The target is an MmcQ-like protein from the Bacteroidota/Chlorobiota group.

Target sequence: MNIEELREFCLSLKASEESFPFDDNILVFSVKGKMFCLVNITKYEFINIKCDPEEAVELREQYAEVTPGWHMNKKHWNSVQINGKISDKLLRKWIFNSYELVVKRLPKKVQEELF

Starting nanobody: QVQLVESGGGLVQPGGSLRLSCAASGFEFDLETFLGMGWFRQAPGQGLEAVAAISLGGILKYYADSVKGRFTISRDNSKNTLYLQMNSLRAEDTAVYYCAASRIVVFRPRSAYKYWGQGTLVTVSS

In silico complex, binder last:
Amino acid sequence: MNIEELREFCLSLKASEESFPFDDNILVFSVKGKMFCLVNITKYEFINIKCDPEEAVELREQYAEVTPGWHMNKKHWNSVQINGKISDKLLRKWIFNSYELVVKRLPKKVQEELF
Amino acid sequence: QVQLVESGGGLVQPGGSLRLSCAASGFEFDLETFLGMGWFRQAPGQGLEAVAAISLGGILKYYADSVKGRFTISRDNSKNTLYLQMNSLRAEDTAVYYCAASRIVVFRPRSAYKYWGQGTLVTVSS
């Protein structure tokens, strides 16, 4: 998955927005101001995504490419290498799962207005 | 070819329960095709009403106020099957129930749902 494909998928999600809230290298995708995917576009080595804490541990054990979130809360975030070993289908699944988790924590009224 | 097939409808007494199923054929449920699925219903002489919706990952679930607390939407991706567990059924739940699928996460806008099942009749009567 290249950066253009990543951007296209993340921005296809309802109310998703992109920004550079930290510096010019870290592209962040958010919904209603809450981040669900972060990537360094200059290096483009891995993405940071949210994950259920129990599943996060299981994925780190199952996939060498999945590690505790770099510079993120390690209980809720994973880093996933974008080196071709993790399929595009699986990357999209995990990104979408991150989006779902972030939307789930929005006020229920906000969720219902979005959908 | 893509098909959604509902089953599990029938006659039930008020207060009873039914579980509707929606089986997909001709494709797999995945992110390339569908991010959301839902149930709609149409009572005799009424318009189509959104009942419940669920995201592909199963994390986001939405319900009409009239069914909240009584109905539960769920899915089993290994079987390509969507479910609606209907408890504490009432006469006003009598309708033809339709399964539908969308490329986006959506609850109410029927126009966002591209694929539809044929419907299954649920009759709640003494």
């Amino acid at each position: 998955m290249n950066i253009e494909e990543l951007r296209e998928f993340c921005l296809s999600l309802k109310a998703s927005e992109e920004s550079f809230p930290f510096d010019d290298n870290i592209l962040v995708f958010s919904v209603k101001g809450k981040m669900f995917c972060l990537v360094n576009i200059t290096k483009y080595e891995f993405i940071n995504i949210k994950c259920d804490p129990e599943e996060a541990v299981e994925l780190r054990e199952q996939y060498a490419e999945v590690t505790p979130g770099w510079h993120m809360n390690k209980k809720h975030w994973n880093s996933v290498q974008i080196n071709g070993k993790i399929s595009d289908k699986l990357l999209r699944k995990w990104i979408f799962n991150s989006y779902e988790l972030v939307v789930k924590r929005l006020p229920k009224k906000v969720q219902e207005e979005l959908f | 070819q893509v098909q959604l097939v509902e089953s599990g409808g029938g006659l039930v007494q008020p207060g009873g329960s039914l579980r509707l199923s929606c089986a997909a054929s001709g494709f797999e449920f995945d992110l390339e095709t569908f991010l959301g699925m839902g149930w709609f219903r149409q009572a005799p002489g009424q318009g189509l009403e959104a009942v419940a919706a669920i995201s592909l990952g199963g994390i986001l679930k939405y319900y009409a106020d009239s069914v909240k607390g009584r109905f539960t939407i769920s899915r089993d991706n290994s079987k390509n099957t969507l479910y609606l567990q209907m408890n504490s059924l009432r006469a006003e739940d009598t309708a033809v129930y339709y399964c539908a699928a969308s490329r986006i996460v959506v609850f109410r806008p029927r126009s966002a749902y591209k694929y539809w099942g044929q419907g299954t009749l649920v009759t709640v009567s003494s």

All the structures and binding effects described here are computed, and none has been measured.

Nanobody mutation G58→S, in CDR2, leaves predicted affinity about where it was. Glycine only grazes target E100, and serine does the same, so the added hydroxyl finds no clear partner across the interface. The starting design remains the incumbent, meaning the best design so far and the one on which the next variant is built.

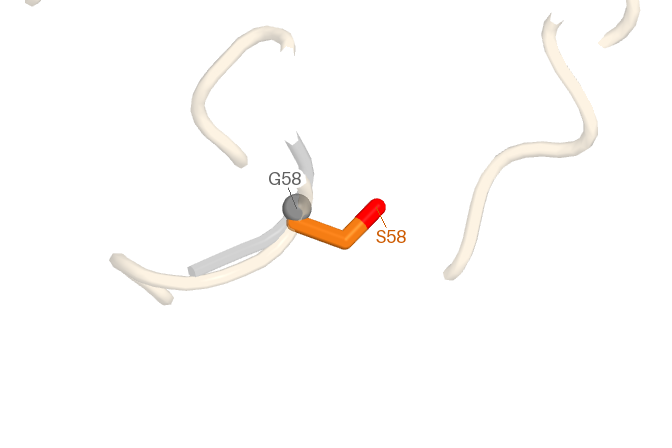
G58→S, with the old side chain gray and the new one orange; target residues, blue in close-ups, are too distant to appear here. Here and below, any dashes link polar atoms that lie close in one sampled model; a bond that most other predictions lack is treated as absent in the text.

Combining L60→Y in CDR2 with V105→I in CDR3 is predicted to weaken binding greatly. In the incumbent, L60 lies against target E100, V103 and K104, while V105 meets target F96 and F115. The variant cannot be placed reliably on the target. Both replacements add bulk, so crowding is plausible, but the loss cannot be assigned to either one. Neither is kept.

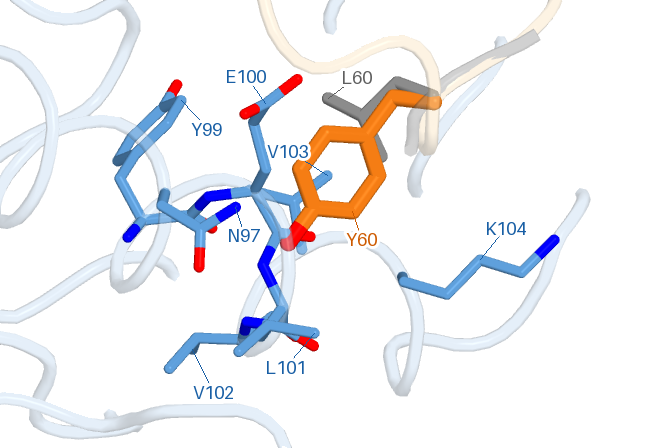
L60→Y, overlaid on the earlier design's pose, with target N97 and Y99 through K104.

With V106→S in CDR3, predicted affinity rises. Valine only brushes target F115, and serine makes no lasting target contact, so no new interaction accounts for the gain. A small polar group may simply suit a spot where a hydrophobic one buries little surface. This variant becomes the incumbent.

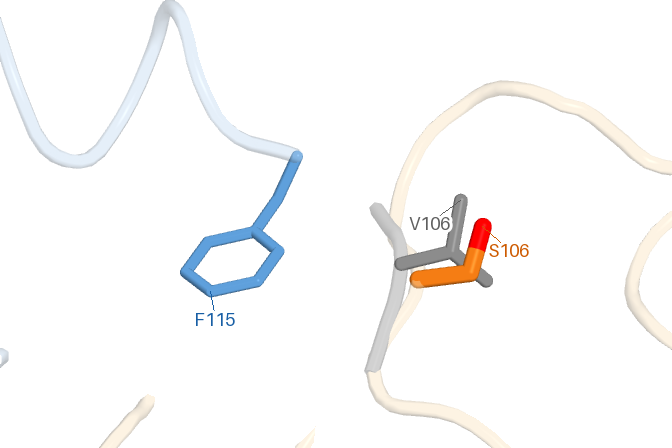
V106→S, shown with target F115.

I59→R in CDR2 is far inferior by the score. Isoleucine nestles against target E100, L101 and K104, a helical patch where even the charged residues offer hydrocarbon stems for packing. Arginine yields no dependable bound model. It could in principle pair with target E100, but it probably sacrifices a compact fit while bringing positive charge toward target K104. I59 stays.

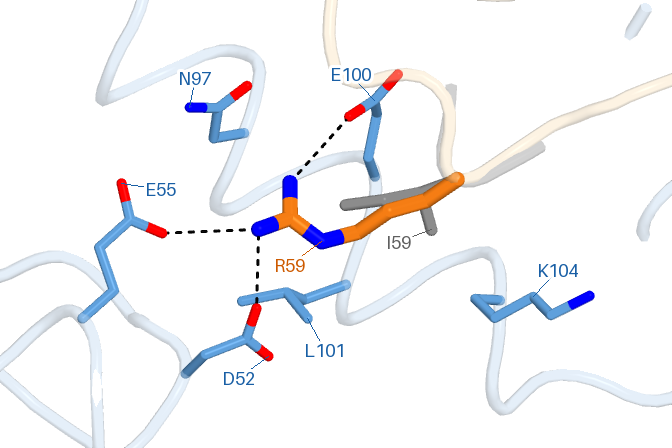
I59→R among target D52, E55, N97, E100, L101 and K104.

G58→S, now made alongside S106, is predicted to strengthen binding. Serine still only skims target E100, and the differences lie elsewhere: binder P109 gains packing against target F115, while binder S55 loses its packing against target F96. This suggests a small shift in how the loops sit, and that a mutation's effect can depend on its background. S58 is carried forward.

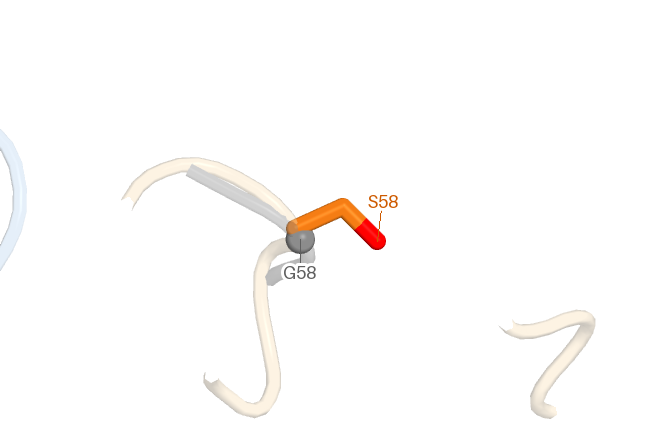
G58→S in the S106 background, with no target residue near enough to draw.

Predicted affinity falls with V105→W in CDR3. Tryptophan keeps valine's contacts with target F96 and F115 and also reaches target K14 and Y99. Meanwhile, binder L60 loses contact with target F115, binder K61 loses its backbone hydrogen bond to target K108, and binder Y62 trades target E112 for F115. The large ring seems to make room for itself at the expense of CDR2, and valine is retained.

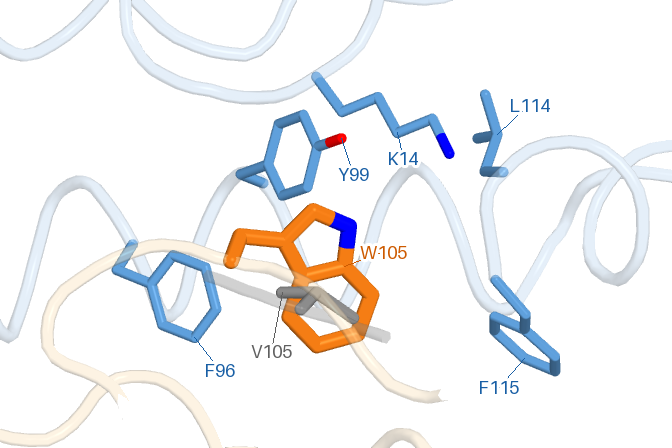
V105→W with target K14, F96, Y99, L114 and F115.

F107→Y, also in CDR3, is predicted to be very harmful. Phenylalanine rests against target Q111, E112 and F115, whereas the tyrosine variant has no trustworthy binding geometry. The only chemical difference is a hydroxyl at the ring's tip, which may lack either space or a hydrogen-bond partner to replace the water it sheds. The incumbent keeps F107.

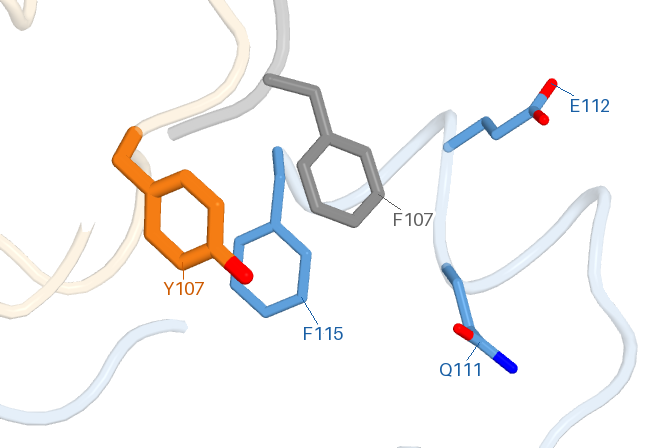
F107→Y, superimposed on the earlier design's pose, beside target Q111, E112 and F115.

In CDR1, E32→W is predicted to weaken binding. The incumbent's glutamate lies along target K93 and forms a salt bridge with it, while tryptophan holds no steady contact with the target. The likely cost is a lost charge pair with no aromatic packing to repay it, so E32 remains.

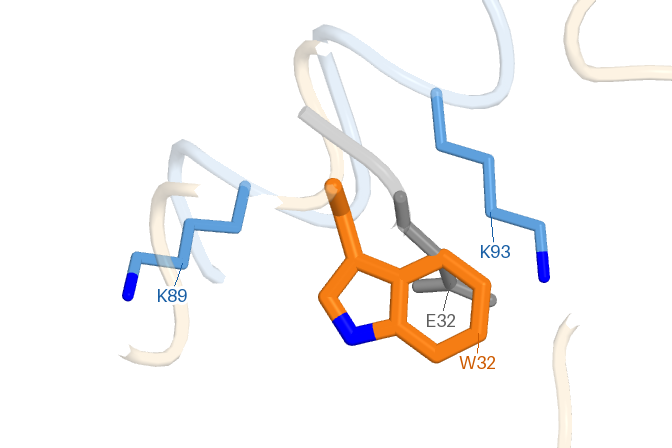
E32→W near target K89 and K93.

I59→Q makes predicted affinity fall steeply. Glutamine preserves the packing against target E100 and L101, and replaces the packing against target K104 with a hydrogen bond. That looks like a fair trade, but a hydrogen bond to a surface lysine competes with water and is often worth little. Together with the arginine result, this suggests that position 59 needs a nonpolar side chain. The mutation is dropped.

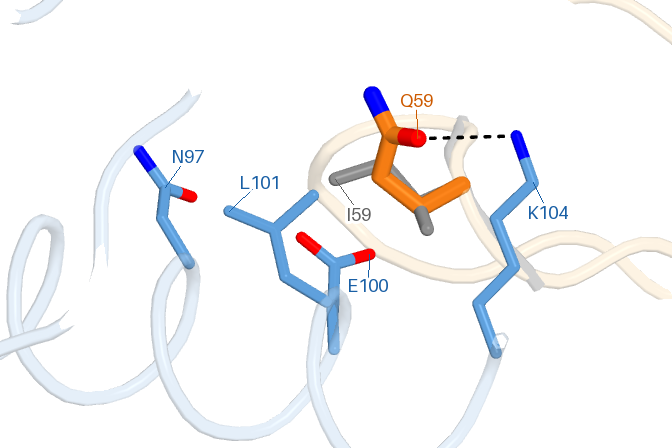
I59→Q with target N97, E100, L101 and K104.

The CDR1 variant L35→Y is greatly inferior by the score. Leucine sits against target F96, and with tyrosine the complex can no longer be modelled with confidence. A neighbouring phenylalanine does not guarantee useful ring stacking, and the longer, rigid, polar-tipped side chain may not fit where leucine does. L35 is kept.

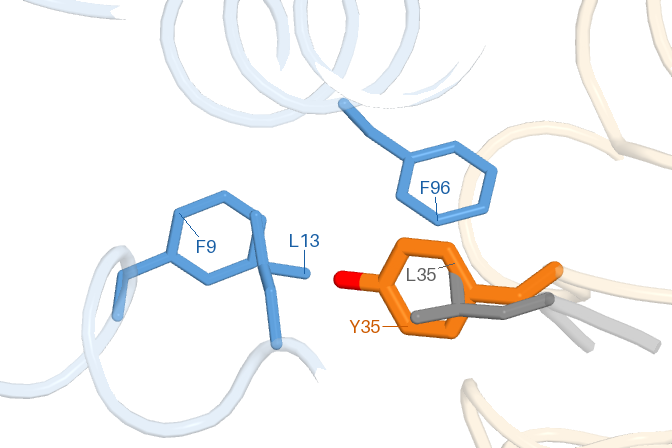
L35→Y alongside target F9, L13 and F96.

G57→Y in CDR2 is predicted to weaken binding severely. Glycine hydrogen-bonds to target E100 through its backbone, and the variant has no convincing docked arrangement. Having no side chain lets glycine approach closely and adopt unusual backbone angles, and tyrosine could interfere with either. The incumbent is unchanged.

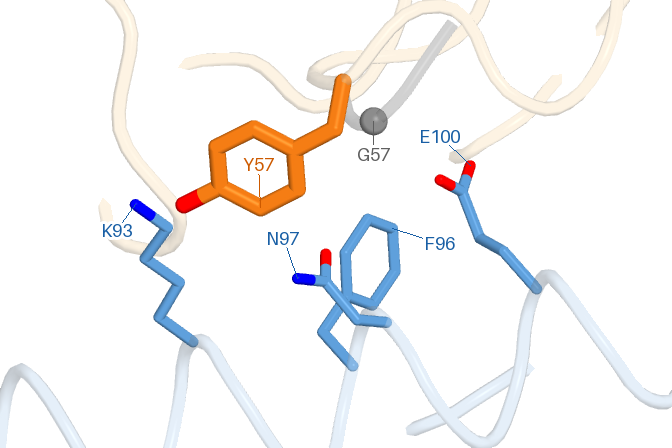
G57→Y with target K93, F96, N97 and E100.

L31→F in CDR1 is predicted to be helpful. Although L31 touches target R92, K93 and F96 in the starting model, it has no persistent target contact in the incumbent, and neither does phenylalanine. The contacts therefore do not explain the result, though an effect on the loop's own shape is possible. F31 joins S58 and S106 in the incumbent.

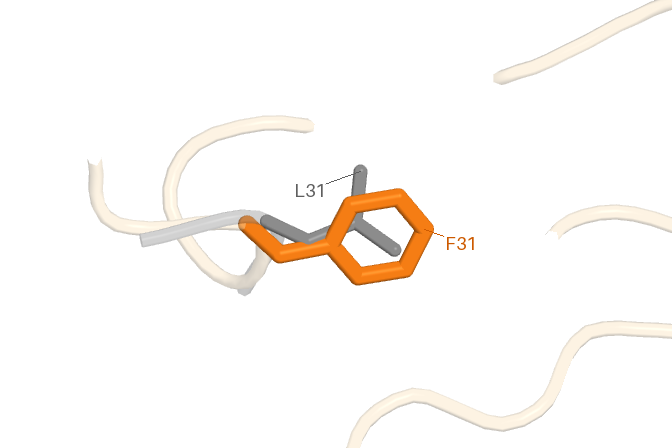
L31→F, with no target residue within drawing range.

Predicted affinity falls sharply with L60→Q in CDR2. In this incumbent, leucine spans target E100, V103, K104 and F115, linking the helix face to the target's terminal residue. Glutamine gives no reliable placement. Since it is broadly similar in size, the likelier problem is a polar amide where target V103 and F115 favor hydrocarbon. L60 stays.

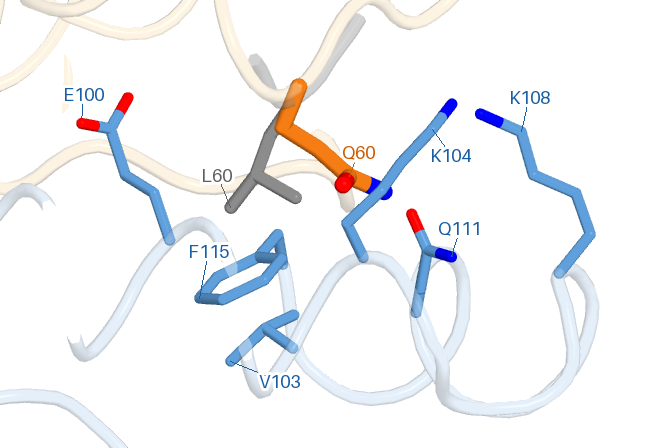
L60→Q, laid onto the earlier design's pose, with target E100, V103, K104, K108, Q111 and F115.

V105→N is predicted to be highly harmful. Valine presents a nonpolar surface to the rings of target F96 and F115, and with asparagine the model settles on no credible complex. Burying an amide against those rings is probably costly. Taken with the tryptophan variant, this points to a position that prefers something both small and hydrophobic, and V105 remains.

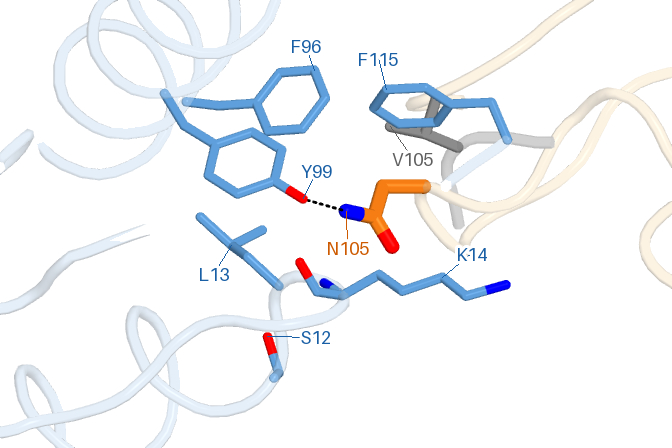
V105→N amid target S12, L13, K14, F96, Y99 and F115.

By the score, K61→G in CDR2 is far inferior. Lysine makes a backbone hydrogen bond to target K108, while glycine has no stable target contact. Binder Y62 also loses its packing against target E112, and binder F107 comes away from target Q111 and E112. Glycine has the same backbone atoms available, so its extra flexibility may be what loosens this edge of the interface. It is not adopted.

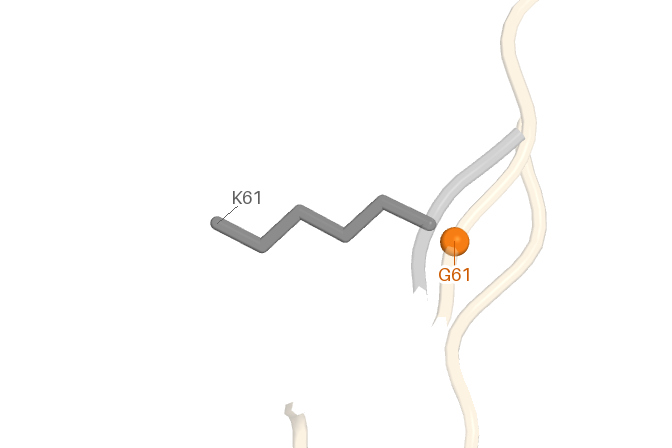
K61→G, with no target residue close enough to show.

S106→R in CDR3 is predicted to weaken binding by a wide margin. Serine makes at most a glancing contact with target F115, but arginine puts a positive charge near target K14. The backbone hydrogen bond from binder K61 to target K108 disappears, as does the packing of binder F107 against target Q111 and E112. Repulsion, bulk or both may be displacing the binder. S106 is retained.

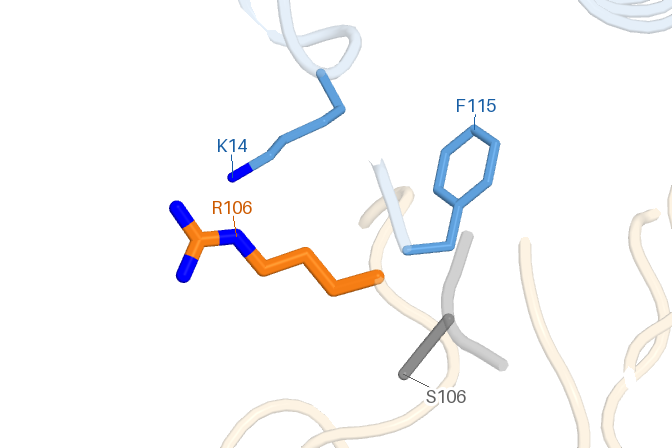
S106→R next to target K14 and F115.

Pairing K61→E in CDR2 with I104→V in CDR3 gives a variant that is superior by the score. Glutamate keeps the backbone hydrogen bond to target K108, and binder position 104 has no consistent target contact before or after. A negative charge may suit the surroundings of target K108 better than a positive one, but no salt bridge is seen, and neither mutation is tested alone. Both are carried forward.

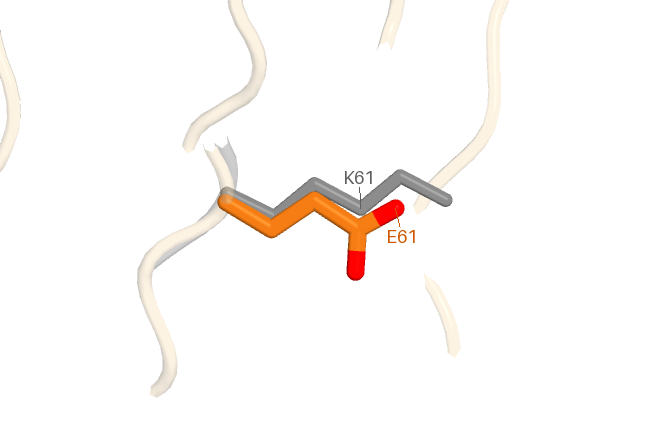
K61→E, with no target residue near enough to include.

That variant is the best overall. It carries L31→F, G58→S, K61→E, I104→V and V106→S, is far superior to the start by the score, and has a confidently predicted interface.

Final nanobody: QVQLVESGGGLVQPGGSLRLSCAASGFEFDFETFLGMGWFRQAPGQGLEAVAAISLGSILEYYADSVKGRFTISRDNSKNTLYLQMNSLRAEDTAVYYCAASRVVSFRPRSAYKYWGQGTLVTVSS

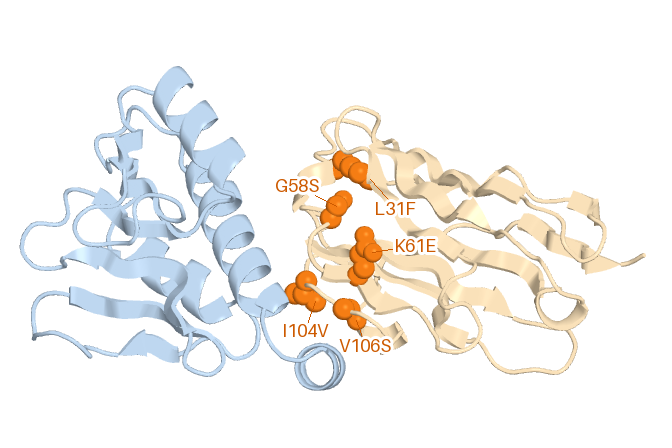
The whole final complex, with the target pale blue, the binder pale orange and the side chains that differ from the start as orange spheres.

Against this target, the predictions favor closely fitted hydrophobic side chains over the surface running from target F96 to F115. On the binder, that means L35 and L56 against target F96, aliphatic I59 and L60 along the helix from target E100 to K104, and a small V105 meeting both target phenylalanines. Binder F107 and P109 add packing against target F115, and binder Y62 rests on target E112.

Around this core, the models favor acidic binder residues D30 and E32 opposite target K89 and K93, with binder S55 and the G57 backbone hydrogen-bonding to target E100. Binder position 61 holds its backbone bond to target K108 as lysine or glutamate, and the best design pairs E61 with V104. Serine at 58 and 106 and phenylalanine at 31 are favored despite little direct contact.

The predictions argue against polar replacements at binder positions 59, 60 and 105, tyrosine at 35, 57 or 107, tryptophan at 32 or 105, glycine at 61, and arginine at 106 near target K14. Added contacts are not expected to help when they come at the cost of the packing and backbone hydrogen bonds already in place.